This site posed a problem of mixed chemistry: a binder had to accommodate long, positively charged lysines and arginines while packing against the aromatic rings and proline among them. The target was a type I restriction-modification DNA specificity domain-containing protein from Bacteroidota, and the binder was a nanobody, numbered here sequentially along its chain.

Target sequence: MLNFKVRTYNSEKETPENSIFILSRGKNAGKPLFEPCPNCFILYCRNETEKENLYWIFYTLWKNGFFHPYLCGSVIDMLRLSELKKVLQKWIIPSFSKMEQNGKILQDIKAVYQLEQHYSKQLKQLAELRSVLVQKYYYKI

Starting nanobody: QVQLVESGGGLVQVGGSLRLSCVVSGSVDDDYVMGWYRQAPGKRREMVADIFANGNPEYAGSVKGRFTISRDNAKKTSYLQMNNVKPEDTGVYYCRLIDDGVYWGQGTQVTVSS

Modelled complex:
């Protein structure tokens, strides 16, 4: 049973609390966000716990290519609202009921994502350090 | 244009019951969300209950077990059944609708007296 309302985001309309946003265009169509952008949908949740859990469910579906069959467009991938509603019915609703029964798997997914972000940040810092050392060596700065 | 009309507010004794109604007029999608919020004097507006189009409710902890939200989709009406009311339930109760945006009613006063 779905406890969500989904629509196209309109920056001129009031945004209720406990909302997540879903990218509607580009190679990342279907990606969940905590902040809005010009080309996204807004999904309203019951509470902050549901918002957090739905973000990660959307993230795992998007990361593992589950949105690909629902995209259209010849030049730029597009996710239509009607197709997002199909993803909600087929994948989100069934996963949401299982989430309360098997929260460990969702926690493991969150932990993997957080580790990936941590290592990605460390790699970026090392690249920055390397750039500084190269500048010192070649440009005597 | 979407309009919300609340009714059913008034004076109620501690431990008593009161039923609020909110009627939606105008064009809305079938999956609109209805809710009830309240504001006590000098406090922020707080969530009381929400109900989604499939009939699934959500309650604030302070009212869980005492209040029941329901909806009649054919009449585009939401109900808030307030049972075993307490002095802290006093305030202005607002109907809220989420569809293409957020819409608020004008509010109805609920006063709980001993």
């Amino acid at each position: 049973m779905l406890n969500f309302k989904v629509r196209t985001y309109n920056s001129e309309k009031e945004t209720p609390e406990n909302s997540i946003f879903i990218l509607s265009r580009g190679k990342n169509a279907g990606k969940p966000l905590f902040e809005p952008c010009p080309n996204c949908f807004i999904l309203y949740c019951r509470n902050e716990t549901e918002k957090e859990n739905l973000y990660w469910i959307f993230y795992t579906l998007w990361k593992n290519g589950f949105f690909h069959p629902y995209l259209c467009g010849s030049v730029i991938d597009m996710l239509r609202l009607s197709e997002l509603k199909k993803v909600l019915q087929k994948w989100i609703i069934p996963s949401f009921s299982k989430m309360e029964q098997n929260g460990k798997i969702l926690q493991d997914i969150k932990a993997v994502y957080q580790l990936e972000q941590h290592y990605s940040k460390q790699l970026k810092q090392l690249a920055e350090l390397r750039s500084v050392l190269v500048q010192k060596y070649y440009y005597k700065i | 244009q979407v309009q919300l009309v609340e009714s059913g507010g008034g004076l109620v004794q501690v431990g008593g019951s009161l039923r609020l109604s909110c009627v939606v007029s105008g064009s809305v999608d079938d999956d609109y969300v209805m809710g009830w919020y309240r504001q006590a004097p000098g406090k922020r507006r707080e969530m009381v209950a929400d109900i989604f189009a499939n009939g699934n409710p959500e309650y604030a902890g302070s009212v869980k077990g005492r209040f029941t939200i329901s909806r009649d989709n054919a009449k585009k009406t939401s109900y808030l059944q307030m049972n075993n009311v307490k002095p802290e339930d006093t305030g202005v109760y607002y109907c809220r609708l989420i569809d293409d945006g957020v819409y608020w009613g004008q509010g109805t006063q609920v006063t709980v007296s001993s």

Every structure and binding outcome here was computed, and none was measured. Each mutant was built on the best design so far, the incumbent, and compared with it.

## Positions 96 and 99

With lysine in place of both Arg96 and Asp99 in CDR3, the predicted outcome was a large loss of affinity. No reliable pose emerged. Arg96 had only grazed target Pro16, but Asp99 had formed a salt bridge with target Lys5. Reversing that charge probably introduced repulsion, though the two edits were not separated.

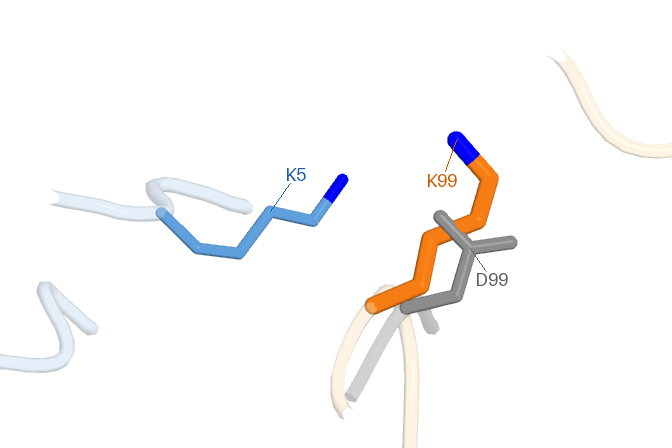
Lysine in place of Asp99, laid onto the earlier pose near target Lys5, with the old side chain gray, the new one orange and target residues blue. Only one of the repeated predictions is pictured each time, with dashes for its possible hydrogen bonds; the text goes by what most predictions agree on, which may be fewer bonds.

## Position 56

With histidine in place of Asn56 in CDR2, affinity was estimated to be lower than the incumbent's. Asn56 had hydrogen-bonded to target Asn3. The ring may have been unable to reproduce that geometry, but the mutant's pose was too uncertain to tell.

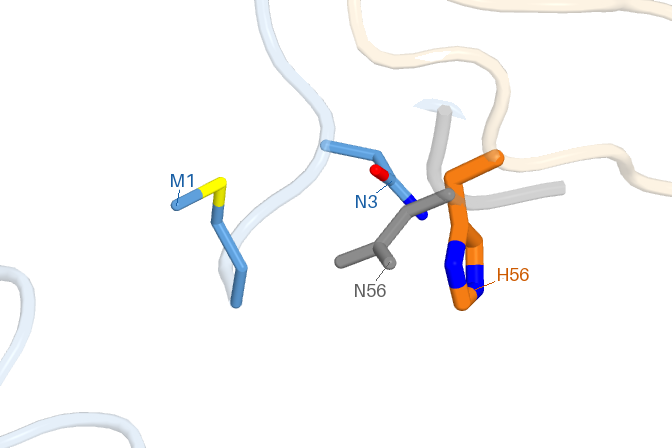
Histidine in place of Asn56, with target Met1 and Asn3.

## Positions 29 and 98

Glutamine in place of Asp29, with glutamate in place of Ile98, amounted to a severe downgrade in predicted binding. The complex could not be modelled with confidence. The first edit removed a CDR1 charge paired with target Lys5; the second put a carboxylate where hydrocarbon had rested against target Pro16 and Tyr44. Either could have been costly.

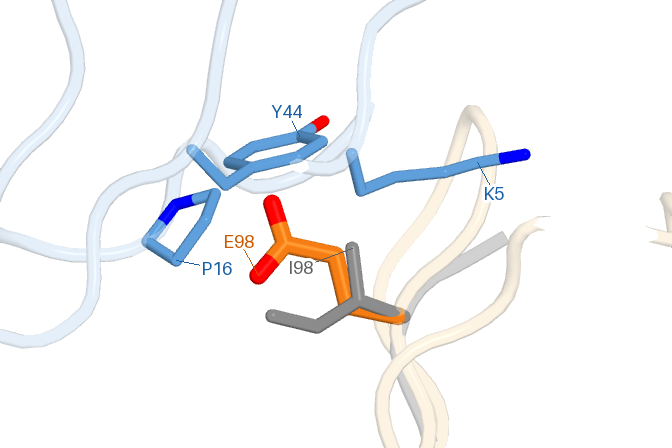
Glutamate in place of Ile98, laid onto the earlier pose beside target Lys5, Pro16 and Tyr44.

## Position 52

Threonine in place of Phe52 made for an essentially unchanged binder in the prediction. The CDR2 ring had covered target Asn3, Phe4 and Arg46, whereas threonine reached only Arg46. New contacts may have compensated: binder Asp50 and Asn56 engaged Arg46, and binder Val102 made a main-chain hydrogen bond with target Glu14. The edit was not kept.

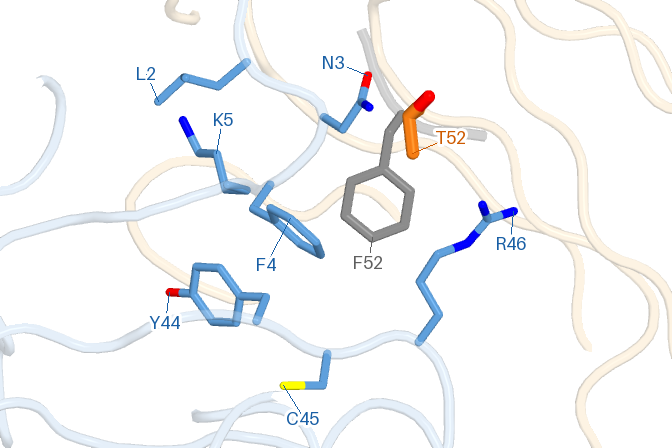
Threonine in place of Phe52, with target Asn3, Phe4 and Arg46.

## Position 98

For valine in place of Ile98, the predicted outcome was no appreciable change in affinity. Valine still lay against target Pro16 and Tyr44, suggesting that a branched hydrophobic residue one carbon shorter sufficed. Isoleucine stayed.

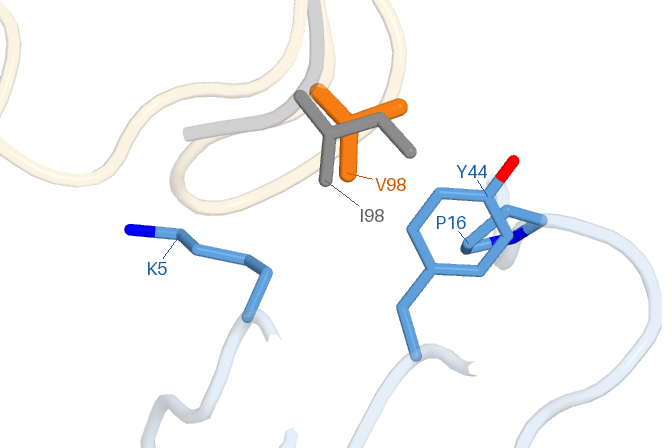
Valine in place of Ile98, with target Pro16 and Tyr44.

## Positions 33 and 52

With serine in place of Val33 and methionine in place of Phe52, estimated affinity fell far below the incumbent's. There was no dependable pose. Val33 had packed against target Lys5, and Phe52 against target Asn3, Phe4 and Arg46. Since threonine had been tolerated at 52, losing the ring alone seemed an insufficient explanation; the polar serine or flexible methionine may have mattered.

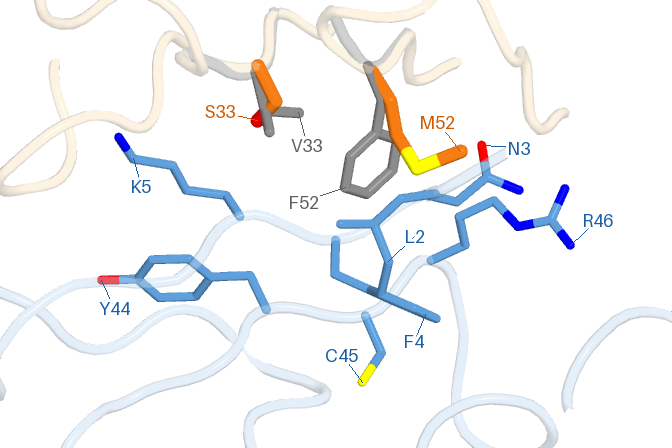
Serine in place of Val33 and methionine in place of Phe52, laid onto the earlier pose near target Phe4, Lys5 and Arg46.

## Position 31

Asparagine in place of Asp31 was a neutral edit for predicted binding. This CDR1 residue gave up salt bridges to target Lys5 and Lys85, but still packed against Lys5 and now hydrogen-bonded with both it and the backbone of target Phe4. Binder Asp100 lost its backbone bond to target Arg7. Hydrogen bonding apparently stood in for charge, and the incumbent remained.

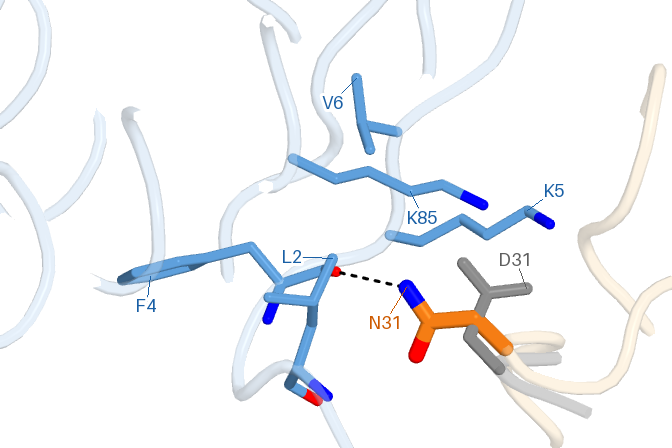
Asparagine in place of Asp31, with target Phe4, Lys5 and Lys85.

## Positions 52 and 102

Tryptophan in place of Phe52, with isoleucine in place of Val102, made for a worse predicted binder. Its placement was uncertain. Both edits enlarged residues that already touched the target, Phe52 around Arg46 and Val102 at Glu14 and Pro16, so crowding at either spot was plausible.

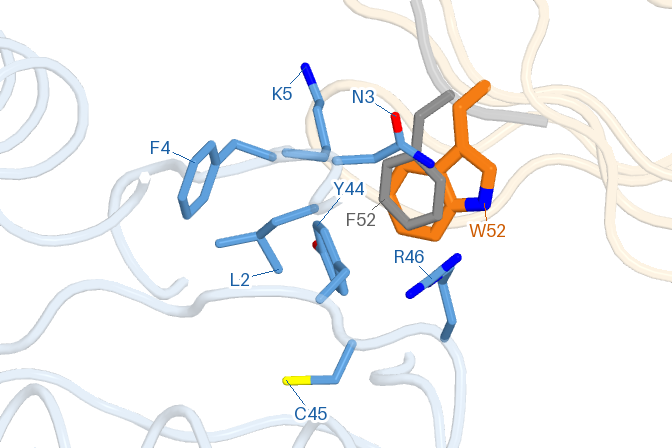
Tryptophan in place of Phe52, with target Asn3, Phe4 and Arg46.

## Position 31 again

For serine in place of Asp31, the prediction was little change in affinity. One hydrogen bond to target Lys5 replaced the packing and both salt bridges. Elsewhere, gains including a salt bridge from binder Asp99 to target Arg7 came with lost hydrogen bonds to target Asn47 and Arg7. Aspartate stayed, though its charge again looked dispensable.

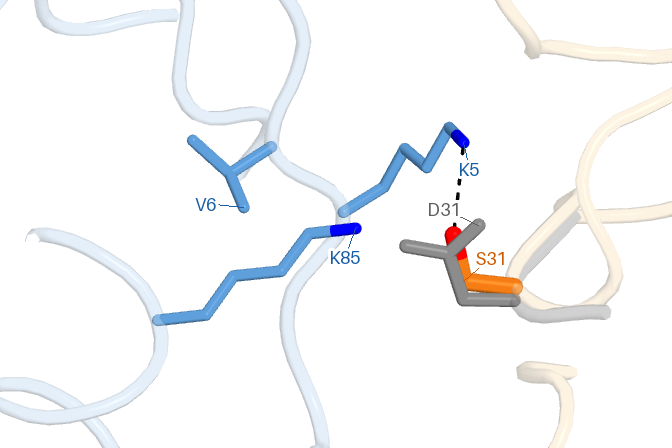
Serine in place of Asp31, with target Lys5 and Lys85.

## Positions 52 and 96

With histidine in place of Phe52 and leucine in place of Arg96, affinity was estimated to be below the incumbent's. No trustworthy pose was found. A more polar ring had been offered to target Asn3, Phe4 and Arg46, and a charge removed near target Pro16, but the old contacts did not reveal which mattered.

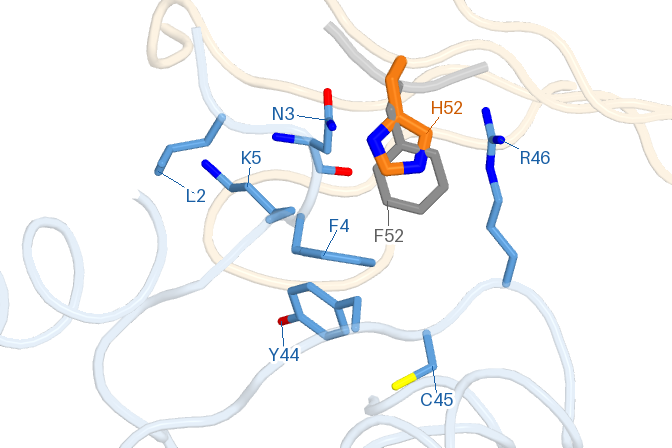
Histidine in place of Phe52, with target Asn3, Phe4 and Arg46.

## Positions 52 and 58

Tyrosine in place of both Phe52 and Glu58 was a major upgrade to predicted binding. Tyr52 kept the phenylalanine's contacts and added target Tyr44. Tyr58 surrendered the salt bridge to target Arg46 but still packed against it and hydrogen-bonded to target Asn47. Binder Asp50 now paired with Arg46, and binder Asn56 made a backbone hydrogen bond with it. Binder Asp29 switched from target Lys5 to Arg7, which lost its bond to binder Asp100.

Aromatic rings suit arginine's flat, charged end, so two tyrosines plus an aspartate plausibly made a better seat for Arg46. Neither edit could be credited alone, and both were carried forward in the new incumbent.

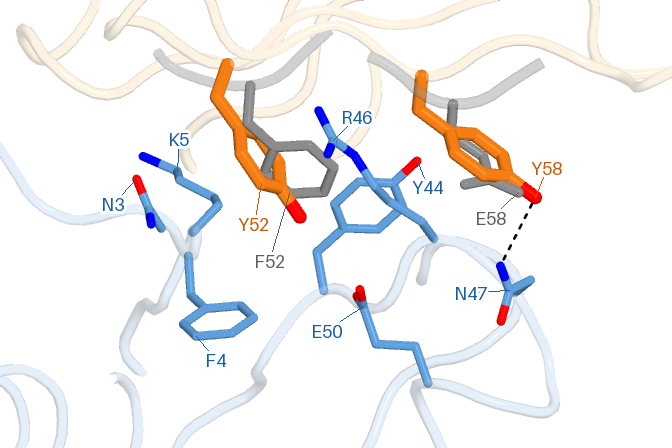
Tyrosine in place of Phe52 and Glu58, with target Tyr44, Arg46 and Asn47.

## Position 54

Glycine in place of Asn54 made for a better predicted binder. Asparagine had touched target Met1 and hydrogen-bonded to target Asn3; glycine instead formed a main-chain hydrogen bond with target Leu2. Its small size and flexibility probably let CDR2 settle against the target's N-terminus. Although binder Tyr103 and Trp104 lost hydrogen bonds to target Lys13 and Glu14, this mutant became the incumbent.

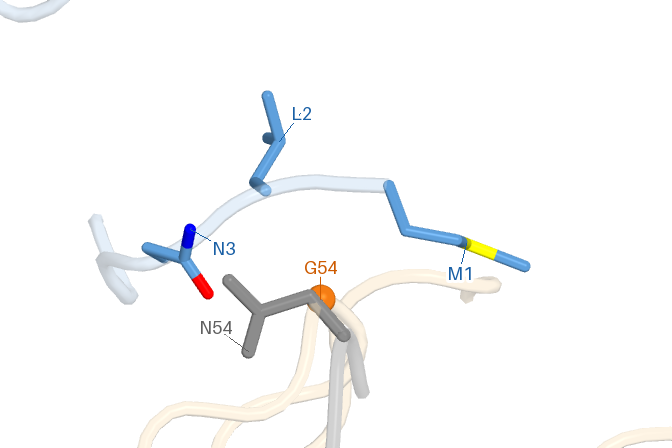
Glycine in place of Asn54, with target Met1, Leu2 and Asn3.

## Position 56 again

For arginine in place of Asn56, the predicted outcome was roughly unchanged affinity. The backbone hydrogen bond with target Arg46 survived, and packing and another backbone bond appeared at target Asn3. Bringing a positive charge close to Arg46 may have cancelled those gains. Asparagine was retained.

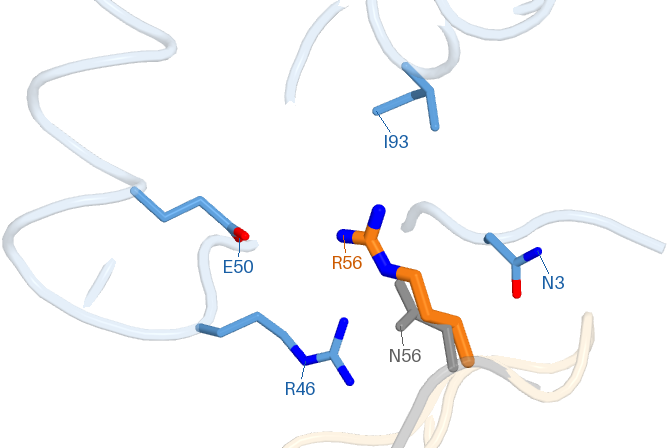
Arginine in place of Asn56, with target Asn3 and Arg46.

## Positions 50 and 52

With asparagine in place of Asp50 and lysine in place of Tyr52, estimated affinity was far lower than the incumbent's. No convincing pose remained. Both original residues had contacted target Tyr44 and Arg46. Together, the edits removed the arginine's counter-charge and put a cation where a ring had been, probably making its surroundings repulsive.

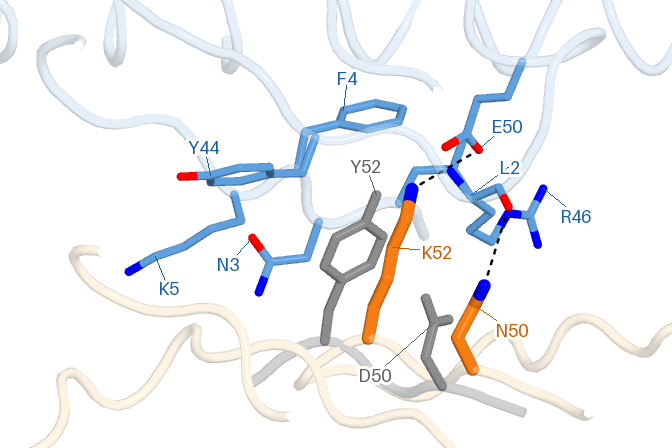
Asparagine in place of Asp50 and lysine in place of Tyr52, with target Tyr44 and Arg46.

## Position 29

Tryptophan in place of Asp29 was a downgrade to predicted binding. Packing against target Arg7 replaced the salt bridge to it. CDR2 contacts also changed: binder Tyr52 gained target Leu2 and Glu50, binder Gly54 switched from Leu2 to Met1, and binder Asp50 lost its salt bridge to target Arg46. The two lost charge pairs may have outweighed the additions.

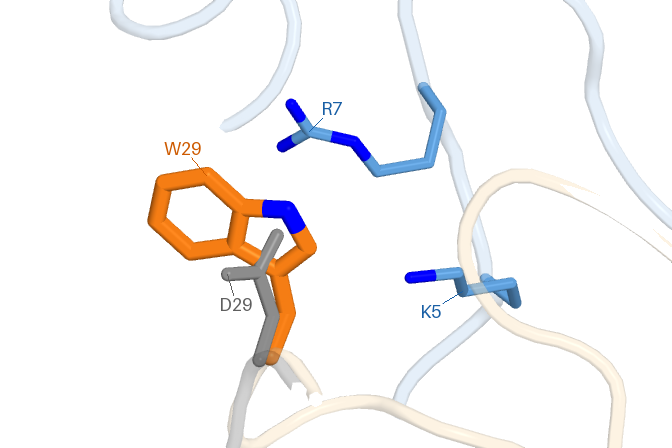
Tryptophan in place of Asp29, with target Lys5 and Arg7.

## What the target wanted

The best design carried Tyr52, Gly54 and Tyr58. It had a confidently modelled interface and was predicted to bind far better than the start.

Final nanobody: QVQLVESGGGLVQVGGSLRLSCVVSGSVDDDYVMGWYRQAPGKRREMVADIYAGGNPYYAGSVKGRFTISRDNAKKTSYLQMNNVKPEDTGVYYCRLIDDGVYWGQGTQVTVSS

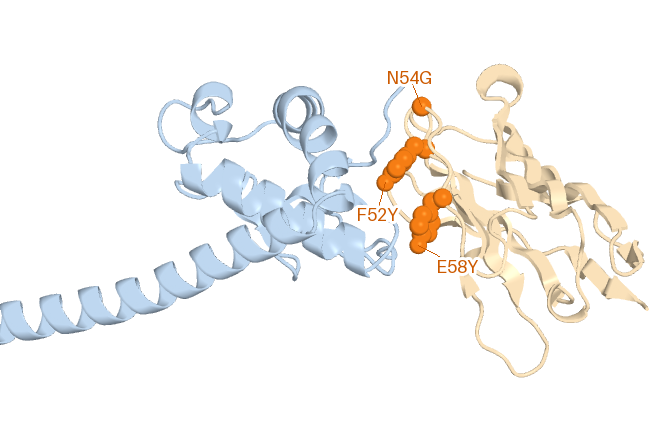
The whole final complex, with the target pale blue, the binder pale orange and the side chains that differ from the start as orange spheres.

The predictions favored a CDR2 that surrounded target Arg46 with tyrosines at 52 and 58 and an aspartate at 50, with glycine at 54 meeting the target's backbone. They favored keeping acids at binder positions 29, 99 and 100, facing target Arg7, Lys5 and Lys13, although 100 was never varied. Position 31 also accepted small, neutral hydrogen-bonding residues. Branched hydrophobic side chains suited the rest: isoleucine or valine at 98 against target Pro16 and Tyr44, and the original valines at 33 and 102.

The predictions disfavored histidine at 56 and tryptophan at 29. On the weaker evidence of paired edits, they also argued against lysine at 52 or 99, a charge at 98, serine at 33, and extra bulk at 52 and 102 together.